The target is the large ribosomal subunit protein bL21, and the binder is a nanobody; both are numbered sequentially along the chains shown.

Target sequence: MYAIVRSGGRQHKVAVGDVLEIDKVAAEAGSELRLQPLLLVDGESVTSDLDSLSKVSVTAEVIAETKGPKIRILKFKNKTGYRKRQGHRQRHTQVKVTGIES

Starting binder sequence: QVQLVESGGGLVQAGGSLRLSCAASGRSISNYDMAWFRQAPGKEREFVAAVLRNFIEAYADSVKGRFTISRDNAKNTVFLQMNSLKPEDTAVYYCAAARYPYRYDLEESYDYWGQGTQVTVSS

Computed backbone of the complex, before any changes:
């Protein structure tokens, strides 16, 4: 059994016990979060309609905050004094899927 | 500056359902973490549920499985569906918004608050 869940603009295929990274959330390690299900697959059974999905619960526990790869943000303002590229690392929250229940 | 207005409160029998709405104006809520808090008479305001800007949801233990928070960024509105209501759910319910909360479950993290809507659950 697995679900497809939404995290911001991304989708993740998850099963119980999977670890994934999502965009940072303001939560402590050990906090329980609910991930929004888009699809549930249980053997041959596929659930995709909104009413049935509203009864599906995908729960995850916060493990840690992590930093993603350094992203170069290109800004093009040579005449106005903006001459530096800024380093940026997207912060992420690492979570473990603890349950998928319907 | 964000202004929040709650609606949908009222009197309901135990076991019943209510749906609260929080209409936001001034700015789009798409970049805000949104939450519901509640305060019963003589008690401190307590966290109920949050829906973060990335659509992650979190719930207080006392409401898990009974309440569902959601957001519609296009309508600039947050909802709280409350099912299987109990007398202990009786409180004023407040909508709150934060751009950079330290913790989603701490009222001190929230910058903007509605006036509240009364929910009363009778036995």
């Amino acid at each position: 059994m697995y679900a497809i869940v939404r995290s911001g603009g991304r989708q993740h295929k998850v099963a119980v016990g999977d670890v994934l990274e999502i965009d940072k959330v303001a939560a402590e390690a050990g906090s329980e979060l609910r991930l929004q299900p888009l699809l549930l697959v249980d053997g041959e059974s596929v659930t995709s309609d909104l009413d049935s999905l509203s009864k599906v619960s995908v729960t995850a526990e916060v493990i840690a905050e992590t930093k993603g790869p350094k992203i170069r943000i290109l800004k093009f303002k040579n005449k106005t004094g903006y001459r530096k590229r800024q380093g940026h690392r997207q912060r992420h929250t690492q979570v473990k899927v603890t349950g998928i229940e319907s | 500056q964000v202004q929040l207005v709650e609606s949908g409160g009222g009197l309901v029998q135990a076991g019943g359902s209510l749906r609260l709405s929080c209409a936001a104006s001034g700015r789009s809520i798409s970049n805000y973490d949104m939450a519901w808090f509640r305060q019963a008479p003589g008690k401190e305001r307590e966290f109920v549920a949050a829906v973060l800007r990335n659509f992650i949801e979190a719930y207080a233990d006392s409401v898990k499985g009974r309440f569902t928070i959601s957001r519609d960024n296009a309508k600039n509105t947050v909802f709280l569906q409350m099912n299987s209501l109990k007398p202990e759910d009786t409180a004023v319910y407040y909508c709150a918004a934060a751009r950079y909360p330290y913790r989603y479950d701490l009222e001190e993290s929230y910058d903007y608050w509605g006036q509240g809507t009364q929910v009363t659950v009778s036995s």

Every structure and every outcome below was computed rather than measured, so each statement about binding is a prediction drawn from modelled complexes.

### Variant 1: Y to W at position 102

Against the target, the variant with Y to W at position 102 was predicted to perform far worse than the running best, which at this point was the starting design. Position 102 lies in the binder's CDR3, where Y102 made only slight contact with the target's A26. The model gave no reliable placement for W102, so its new contacts cannot be described. One plausible reason is size: tryptophan is bulkier than tyrosine, and this spot may have little room to spare. Y102 was kept.

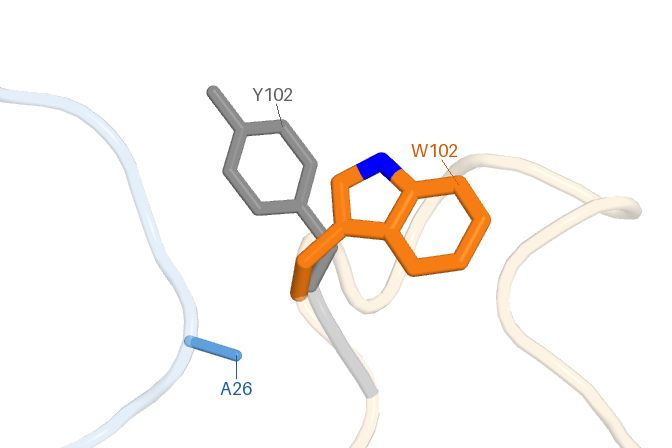
Y to W at position 102, laid onto the earlier design's pose, with the old side chain in gray, the new one in orange and the target's A26 in blue. Only one of the repeated predictions is pictured each time, with dashes for its possible hydrogen bonds; the description keeps to bonds found in a majority of the models.

### Variant 2: A to I at position 58

With A to I at position 58, the binder was predicted to rank below the running best. A58 belongs to CDR2 and sat at the edge of the contact, just reaching the target's E32 and L33. The isoleucine variant could not be placed with confidence. The likeliest inference is again one of size, since isoleucine is much larger than alanine and this small residue lay close to the target's surface. The starting design remained the running best.

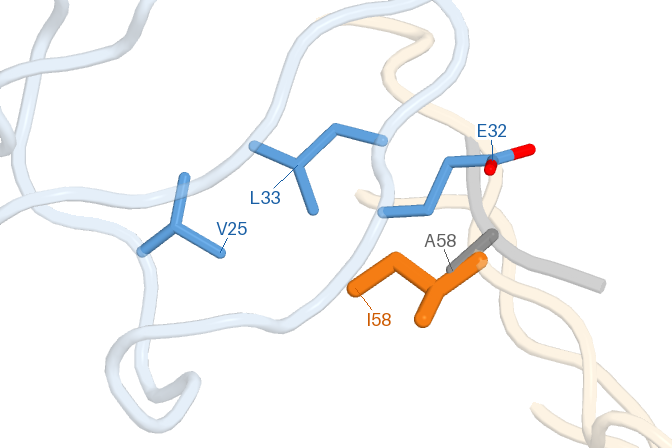
A to I at position 58, with the target's V25, E32 and L33.

### Variant 3: Y to D at position 59

Per the model, Y to D at position 59 probably impaired recognition of the target severely. In CDR2, the ring of Y59 lay against the target's R34. Aspartate carries a negative charge that might seem a natural match for arginine, yet no trustworthy pose emerged. The loss of a large aromatic surface probably mattered more than any attraction between charges, particularly as the binder's E57 already formed a salt bridge with R34. Y59 stayed in place.

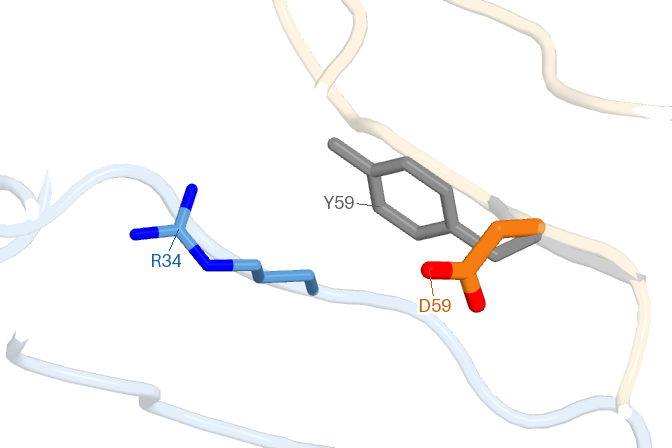
Y to D at position 59, laid onto the earlier design's pose, with the target's R34.

### Variant 4: I to R at position 56

The variant with I to R at position 56 was predicted to bind the target much less avidly than the running best. I56, also in CDR2, was buried against three hydrophobic target residues: I22, V25 and L33. Arginine is long and positively charged, and the modelled complex lost its dependable pose. Placing a charge in a greasy pocket is usually costly, which is a reasonable explanation here. The substitution was not carried forward.

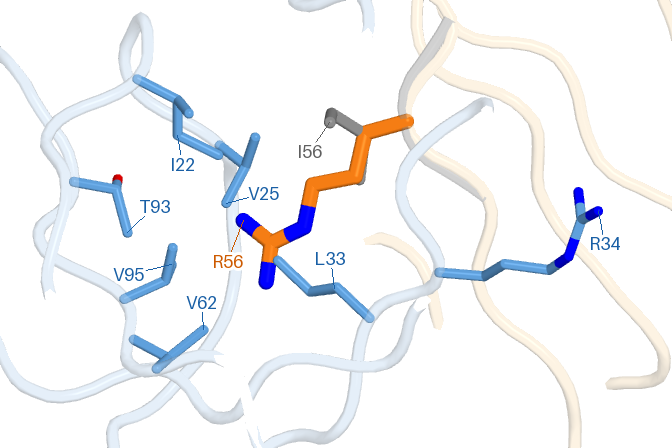
I to R at position 56, laid onto the earlier design's pose, with the target's I22, V25, L33, R34, V62, T93 and V95.

### Variant 5: R to Q at position 103

When R to Q was introduced at position 103, the predicted complex with the target became tighter. R103, in CDR3, had packed against the target's E28 and formed a salt bridge with it. Q103 gave up that charge pair, but its side chain made a hydrogen bond to the backbone of E28 and packed on both A27 and E28. Nearby, the binder's P101 now packed on A26, while Y104 gained S31 and lost L33. Together, these polar and packing contacts may have repaid the lost salt bridge. Q103 was carried forward into the running best.

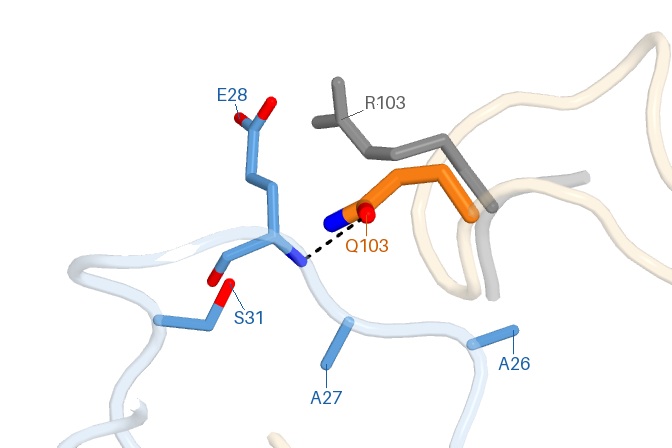
R to Q at position 103, with the target's A26, A27, E28 and S31.

### Variant 6: F to G at position 55

Applied to this binder, F to G at position 55 was predicted to be strongly detrimental to binding the target. F55 sits in CDR2, where its aromatic ring packed against the target's R6. Glycine has no side chain to offer in its place, and the model no longer settled on a convincing pose. The missing ring, a good partner for arginine's long side chain, is the probable cause. F55 was retained.

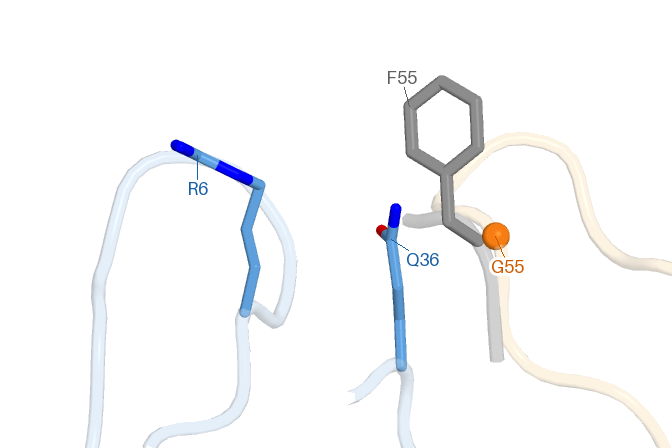
F to G at position 55, with the target's R6 and Q36.

### Variant 7: D to N at position 33

Against the target, the variant with D to N at position 33 was predicted to perform far worse than the running best. D33 is in CDR1 and had only a marginal contact with the target's A26. Asparagine is nearly the same size but uncharged, and its pose could not be trusted. So slight a contact does not explain so large a loss. The negative charge may matter in some way that the contacts do not reveal. D33 was left unchanged.

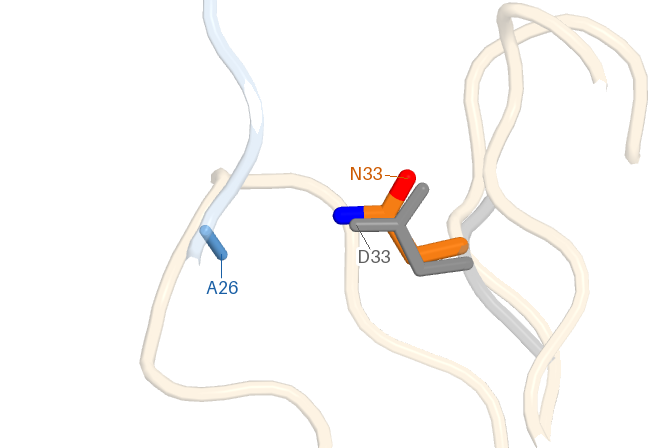
D to N at position 33, with the target's A26.

### Variant 8: N to Q at position 54

With N to Q at position 54, the binder was predicted to rank above the running best. N54, in CDR2, had joined the target's G8 through a hydrogen bond between the two backbones, with no notable contact from its side chain. Q54 preserved that bond, and its side chain added a hydrogen bond to the backbone of K24 along with packing on G8 and V25. The binder's I56 lost its contact with I22 in exchange. Glutamine's extra length probably let the same amide group reach the target. Q54 joined Q103 in the running best.

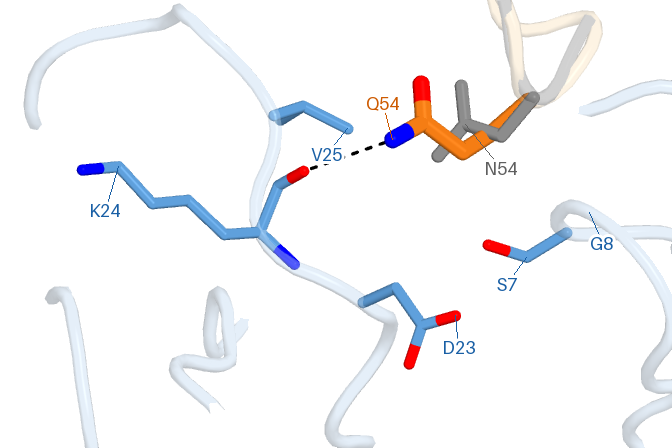
N to Q at position 54, with the target's S7, G8, D23, K24 and V25.

### Variant 9: Y to T at position 104

Per the model, Y to T at position 104 probably impaired recognition of the target severely. Y104 lies in CDR3, where its backbone hydrogen-bonded to the backbone of the target's A26 and its ring packed on A27 and S31. T104 kept the backbone bond and even added one from its side chain to the backbone of A26, but the packing disappeared. The neighbouring P101 and Q103 also lost contacts, including Q103's hydrogen bond to E28. The small side chain probably could not fill the space left by the ring. Y104 was kept.

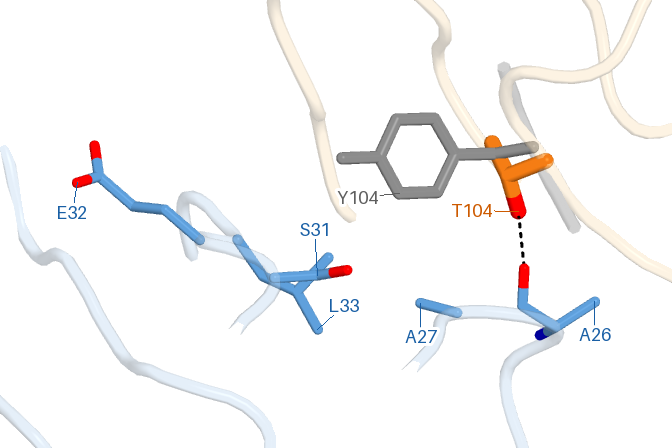
Y to T at position 104, with the target's A26, A27, S31, E32 and L33.

### Variant 10: Y to V at position 102

The variant with Y to V at position 102 was predicted to bind the target more avidly than the running best. Y102 had lightly touched A26 and A27; V102 touched only A26, and no more firmly. The contacts therefore do not account for the gain. Set beside the poor prediction for tryptophan at this position in the starting design, the result suggests that a smaller side chain suits the site better. V102 was carried forward with Q54 and Q103.

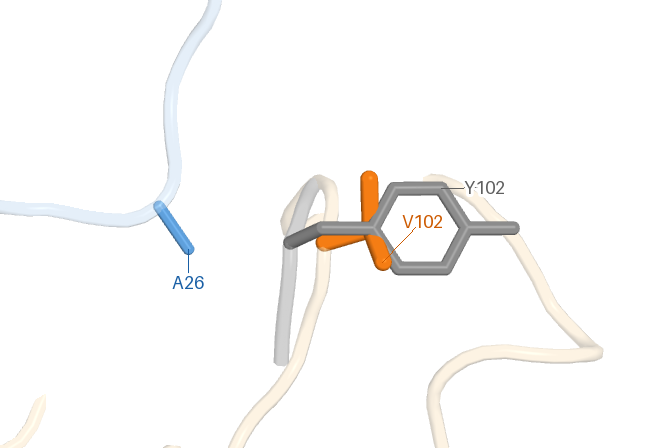
Y to V at position 102, with the target's A26.

### Variant 11: Y to S at position 104

When Y to S was introduced at position 104, the predicted complex with the target became much weaker. The tyrosine at this CDR3 position was still bonded through its backbone to A26 and packed on A27 and S31. Serine keeps a hydroxyl group but has no ring, and no believable pose was found. As with threonine, the missing aromatic bulk is the likeliest reason. The running best did not change.

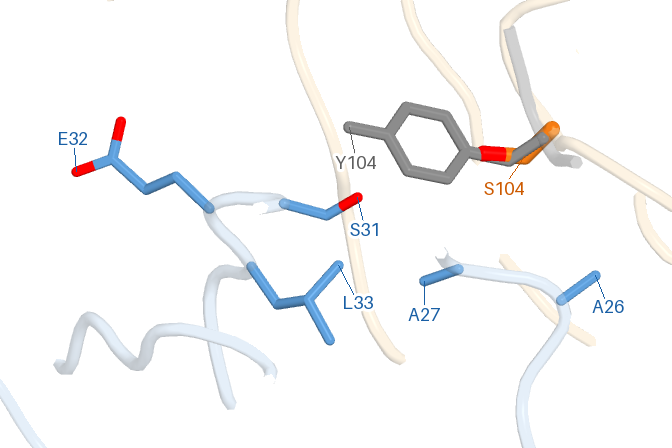
Y to S at position 104, laid onto the earlier design's pose, with the target's A26, A27, S31, E32 and L33.

### Variant 12: L to F at position 52

Applied to this binder, L to F at position 52 was predicted to be beneficial for binding the target. L52, in CDR2, had packed on V25 alone. F52 covered V25, A26 and L33, a wider stretch of the target's hydrophobic surface. The binder's I56 regained its contact with I22, whereas Q54 no longer packed on V25. The larger aromatic side chain probably helped by burying more nonpolar surface. F52 joined Q54, V102 and Q103 in the running best.

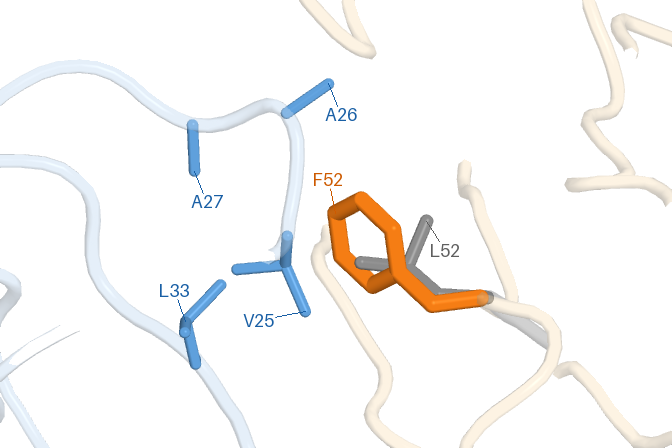
L to F at position 52, with the target's V25, A26, A27 and L33.

### Variant 13: P to F at position 101

Against the target, the variant with P to F at position 101 was predicted to perform far worse than the running best. P101, in CDR3, packed on the target's A26. F101 held that contact and added K24, but the binder's F52 lost its packing on L33. Phenylalanine's bulk may have disturbed its surroundings, and one new contact was evidently no compensation. P101 was retained.

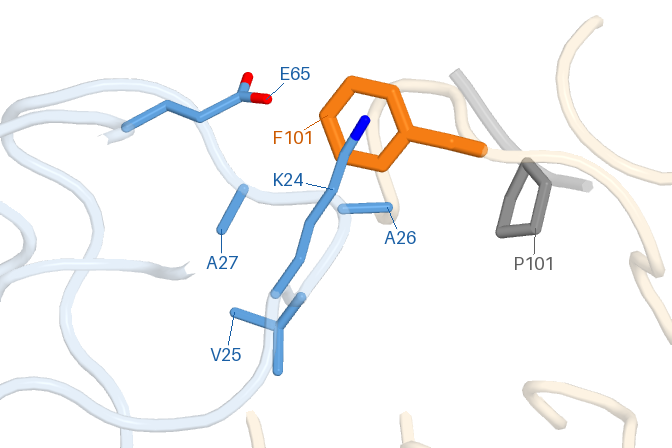
P to F at position 101, with the target's K24, V25, A26, A27 and E65.

### Variant 14: I to Y at position 56

With I to Y at position 56, the binder was predicted to rank far below the running best. By this stage I56 packed on the target's I22, L33 and L35. Tyrosine is larger and carries a polar hydroxyl group, and the model offered no secure pose for it. Arginine had also fared badly here, so the pocket appears to reject side chains that are both large and polar. I56 stayed.

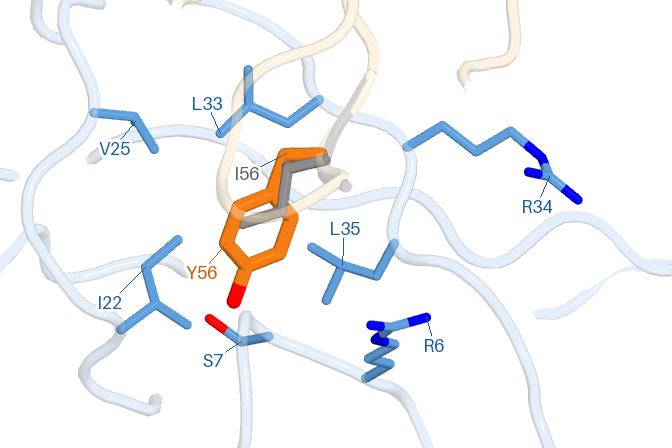
I to Y at position 56, laid onto the earlier design's pose, with the target's R6, S7, I22, V25, L33, R34 and L35.

### Variant 15: Y to W at position 104

Per the model, Y to W at position 104 probably impaired recognition of the target severely. Yet W104 reproduced every listed contact of Y104: the backbone hydrogen bond with A26 and the packing on A27 and S31. The contacts therefore do not explain the loss. Tryptophan's greater size may fit poorly, but that is only a tentative inference. Y104 remained in the running best.

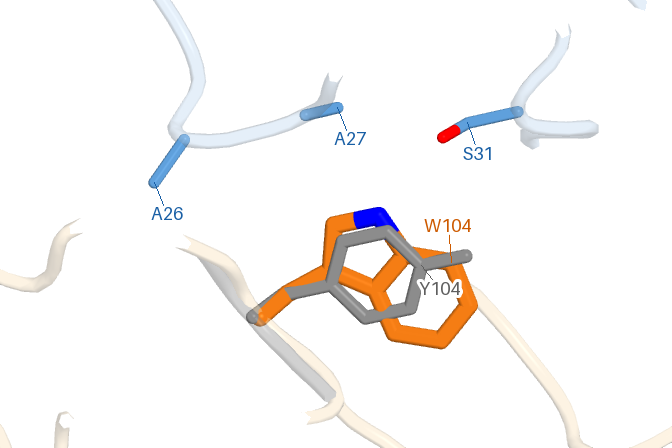
Y to W at position 104, with the target's A26, A27 and S31.

### Variant 16: I to L at position 56

The variant with I to L at position 56 was predicted to bind the target about as well as the running best. L56 kept the packing on I22, L33 and L35 and added S7. Leucine has the same size and nonpolar character as isoleucine, which probably explains the near-equal result. With no predicted advantage, the substitution was not carried forward.

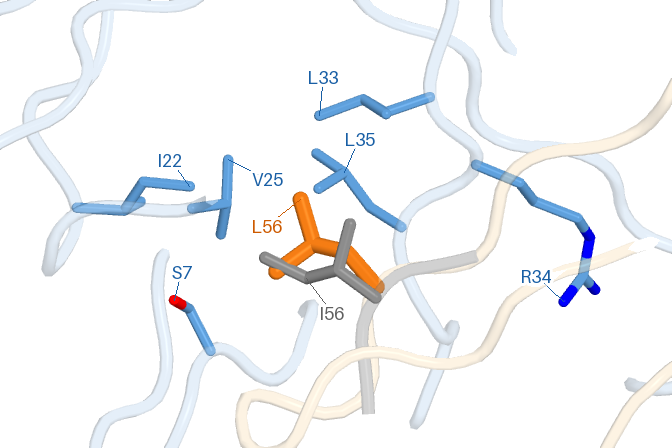
I to L at position 56, with the target's S7, I22, V25, L33, R34 and L35.

### Variant 17: I to V at position 56

When I to V was introduced at position 56, the complex with the target was predicted to be no different in strength. The slightly shorter V56 still packed on L33 and L35 but gave up I22. That contact seems to be dispensable, provided the side chain stays aliphatic. I56 was kept.

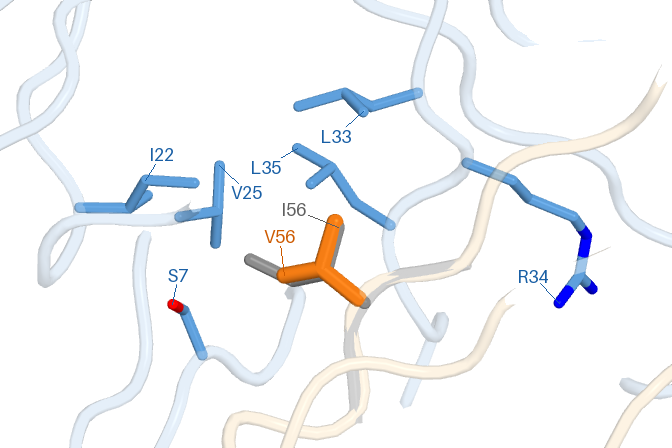
I to V at position 56, with the target's S7, I22, V25, L33, R34 and L35.

### Variant 18: Q to K at position 54

Applied to this binder, Q to K at position 54 was predicted to be strongly detrimental to binding the target. Q54 had a backbone hydrogen bond with G8, packed on G8, and used its side chain to hydrogen-bond to the backbone of K24. K54 retained the contacts with G8 and packed on D23, but the bond to K24 was gone. The binder's pose also shifted, and F52 lost L33. Losing glutamine's side-chain hydrogen bond is a likely contributor. Q54 was retained.

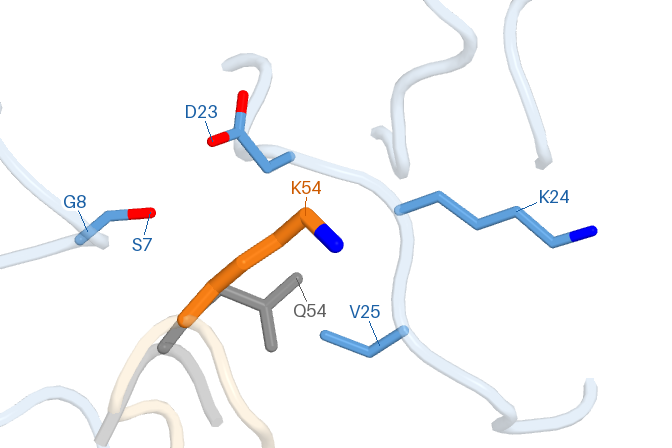
Q to K at position 54, with the target's S7, G8, D23, K24 and V25.

### The best design

The overall best design carried four substitutions: L to F at position 52, N to Q at 54, Y to V at 102 and R to Q at 103. It was predicted to rank far better than the starting design, with a confidently modelled interface.

Final binder sequence: QVQLVESGGGLVQAGGSLRLSCAASGRSISNYDMAWFRQAPGKEREFVAAVFRQFIEAYADSVKGRFTISRDNAKNTVFLQMNSLKPEDTAVYYCAAARYPVQYDLEESYDYWGQGTQVTVSS

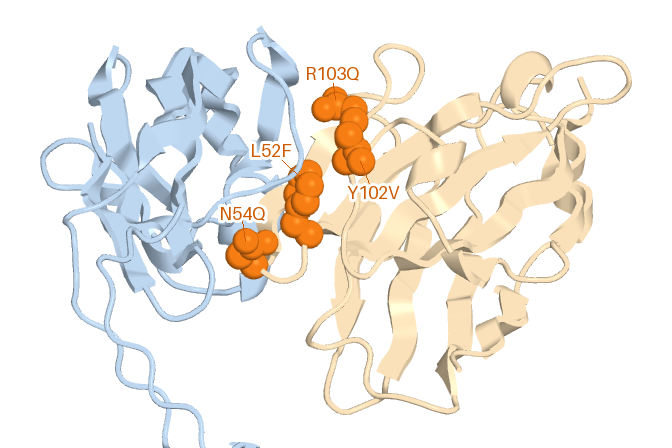
The whole final complex, with the target in pale blue, the binder in pale orange, and the side chains that differ from the start shown as orange spheres.

### What this target wants from a binder

The predictions favor a CDR2 that covers the target's hydrophobic patch. Position 56 wants a medium-sized aliphatic side chain: isoleucine, leucine and valine were nearly interchangeable, while arginine and tyrosine were not tolerated. Position 52 favors phenylalanine over leucine. At position 54, glutamine outranked both asparagine and lysine, and it alone hydrogen-bonded through its side chain to the backbone of K24.

The target's two arginines call for aromatic partners, F55 against R6 and Y59 against R34, although only one replacement was tried at each. E57 and K64 form salt bridges with R34 and E32; neither was varied, so keeping them is simply prudent.

In CDR3, position 104 needs tyrosine: threonine and serine were too small, and tryptophan failed for reasons the contacts do not show. Position 103 favors neutral glutamine over arginine, even at the cost of a salt bridge with E28. Position 102 favors valine over tyrosine, with tryptophan poor in the starting design, and position 101 favors proline over phenylalanine.

The main things to avoid are charge in the hydrophobic pocket, added bulk at positions 58, 101 and 102, and the loss of aromatic rings at 55, 59 and 104. D33 also deserves to be left alone, though its role remains unexplained.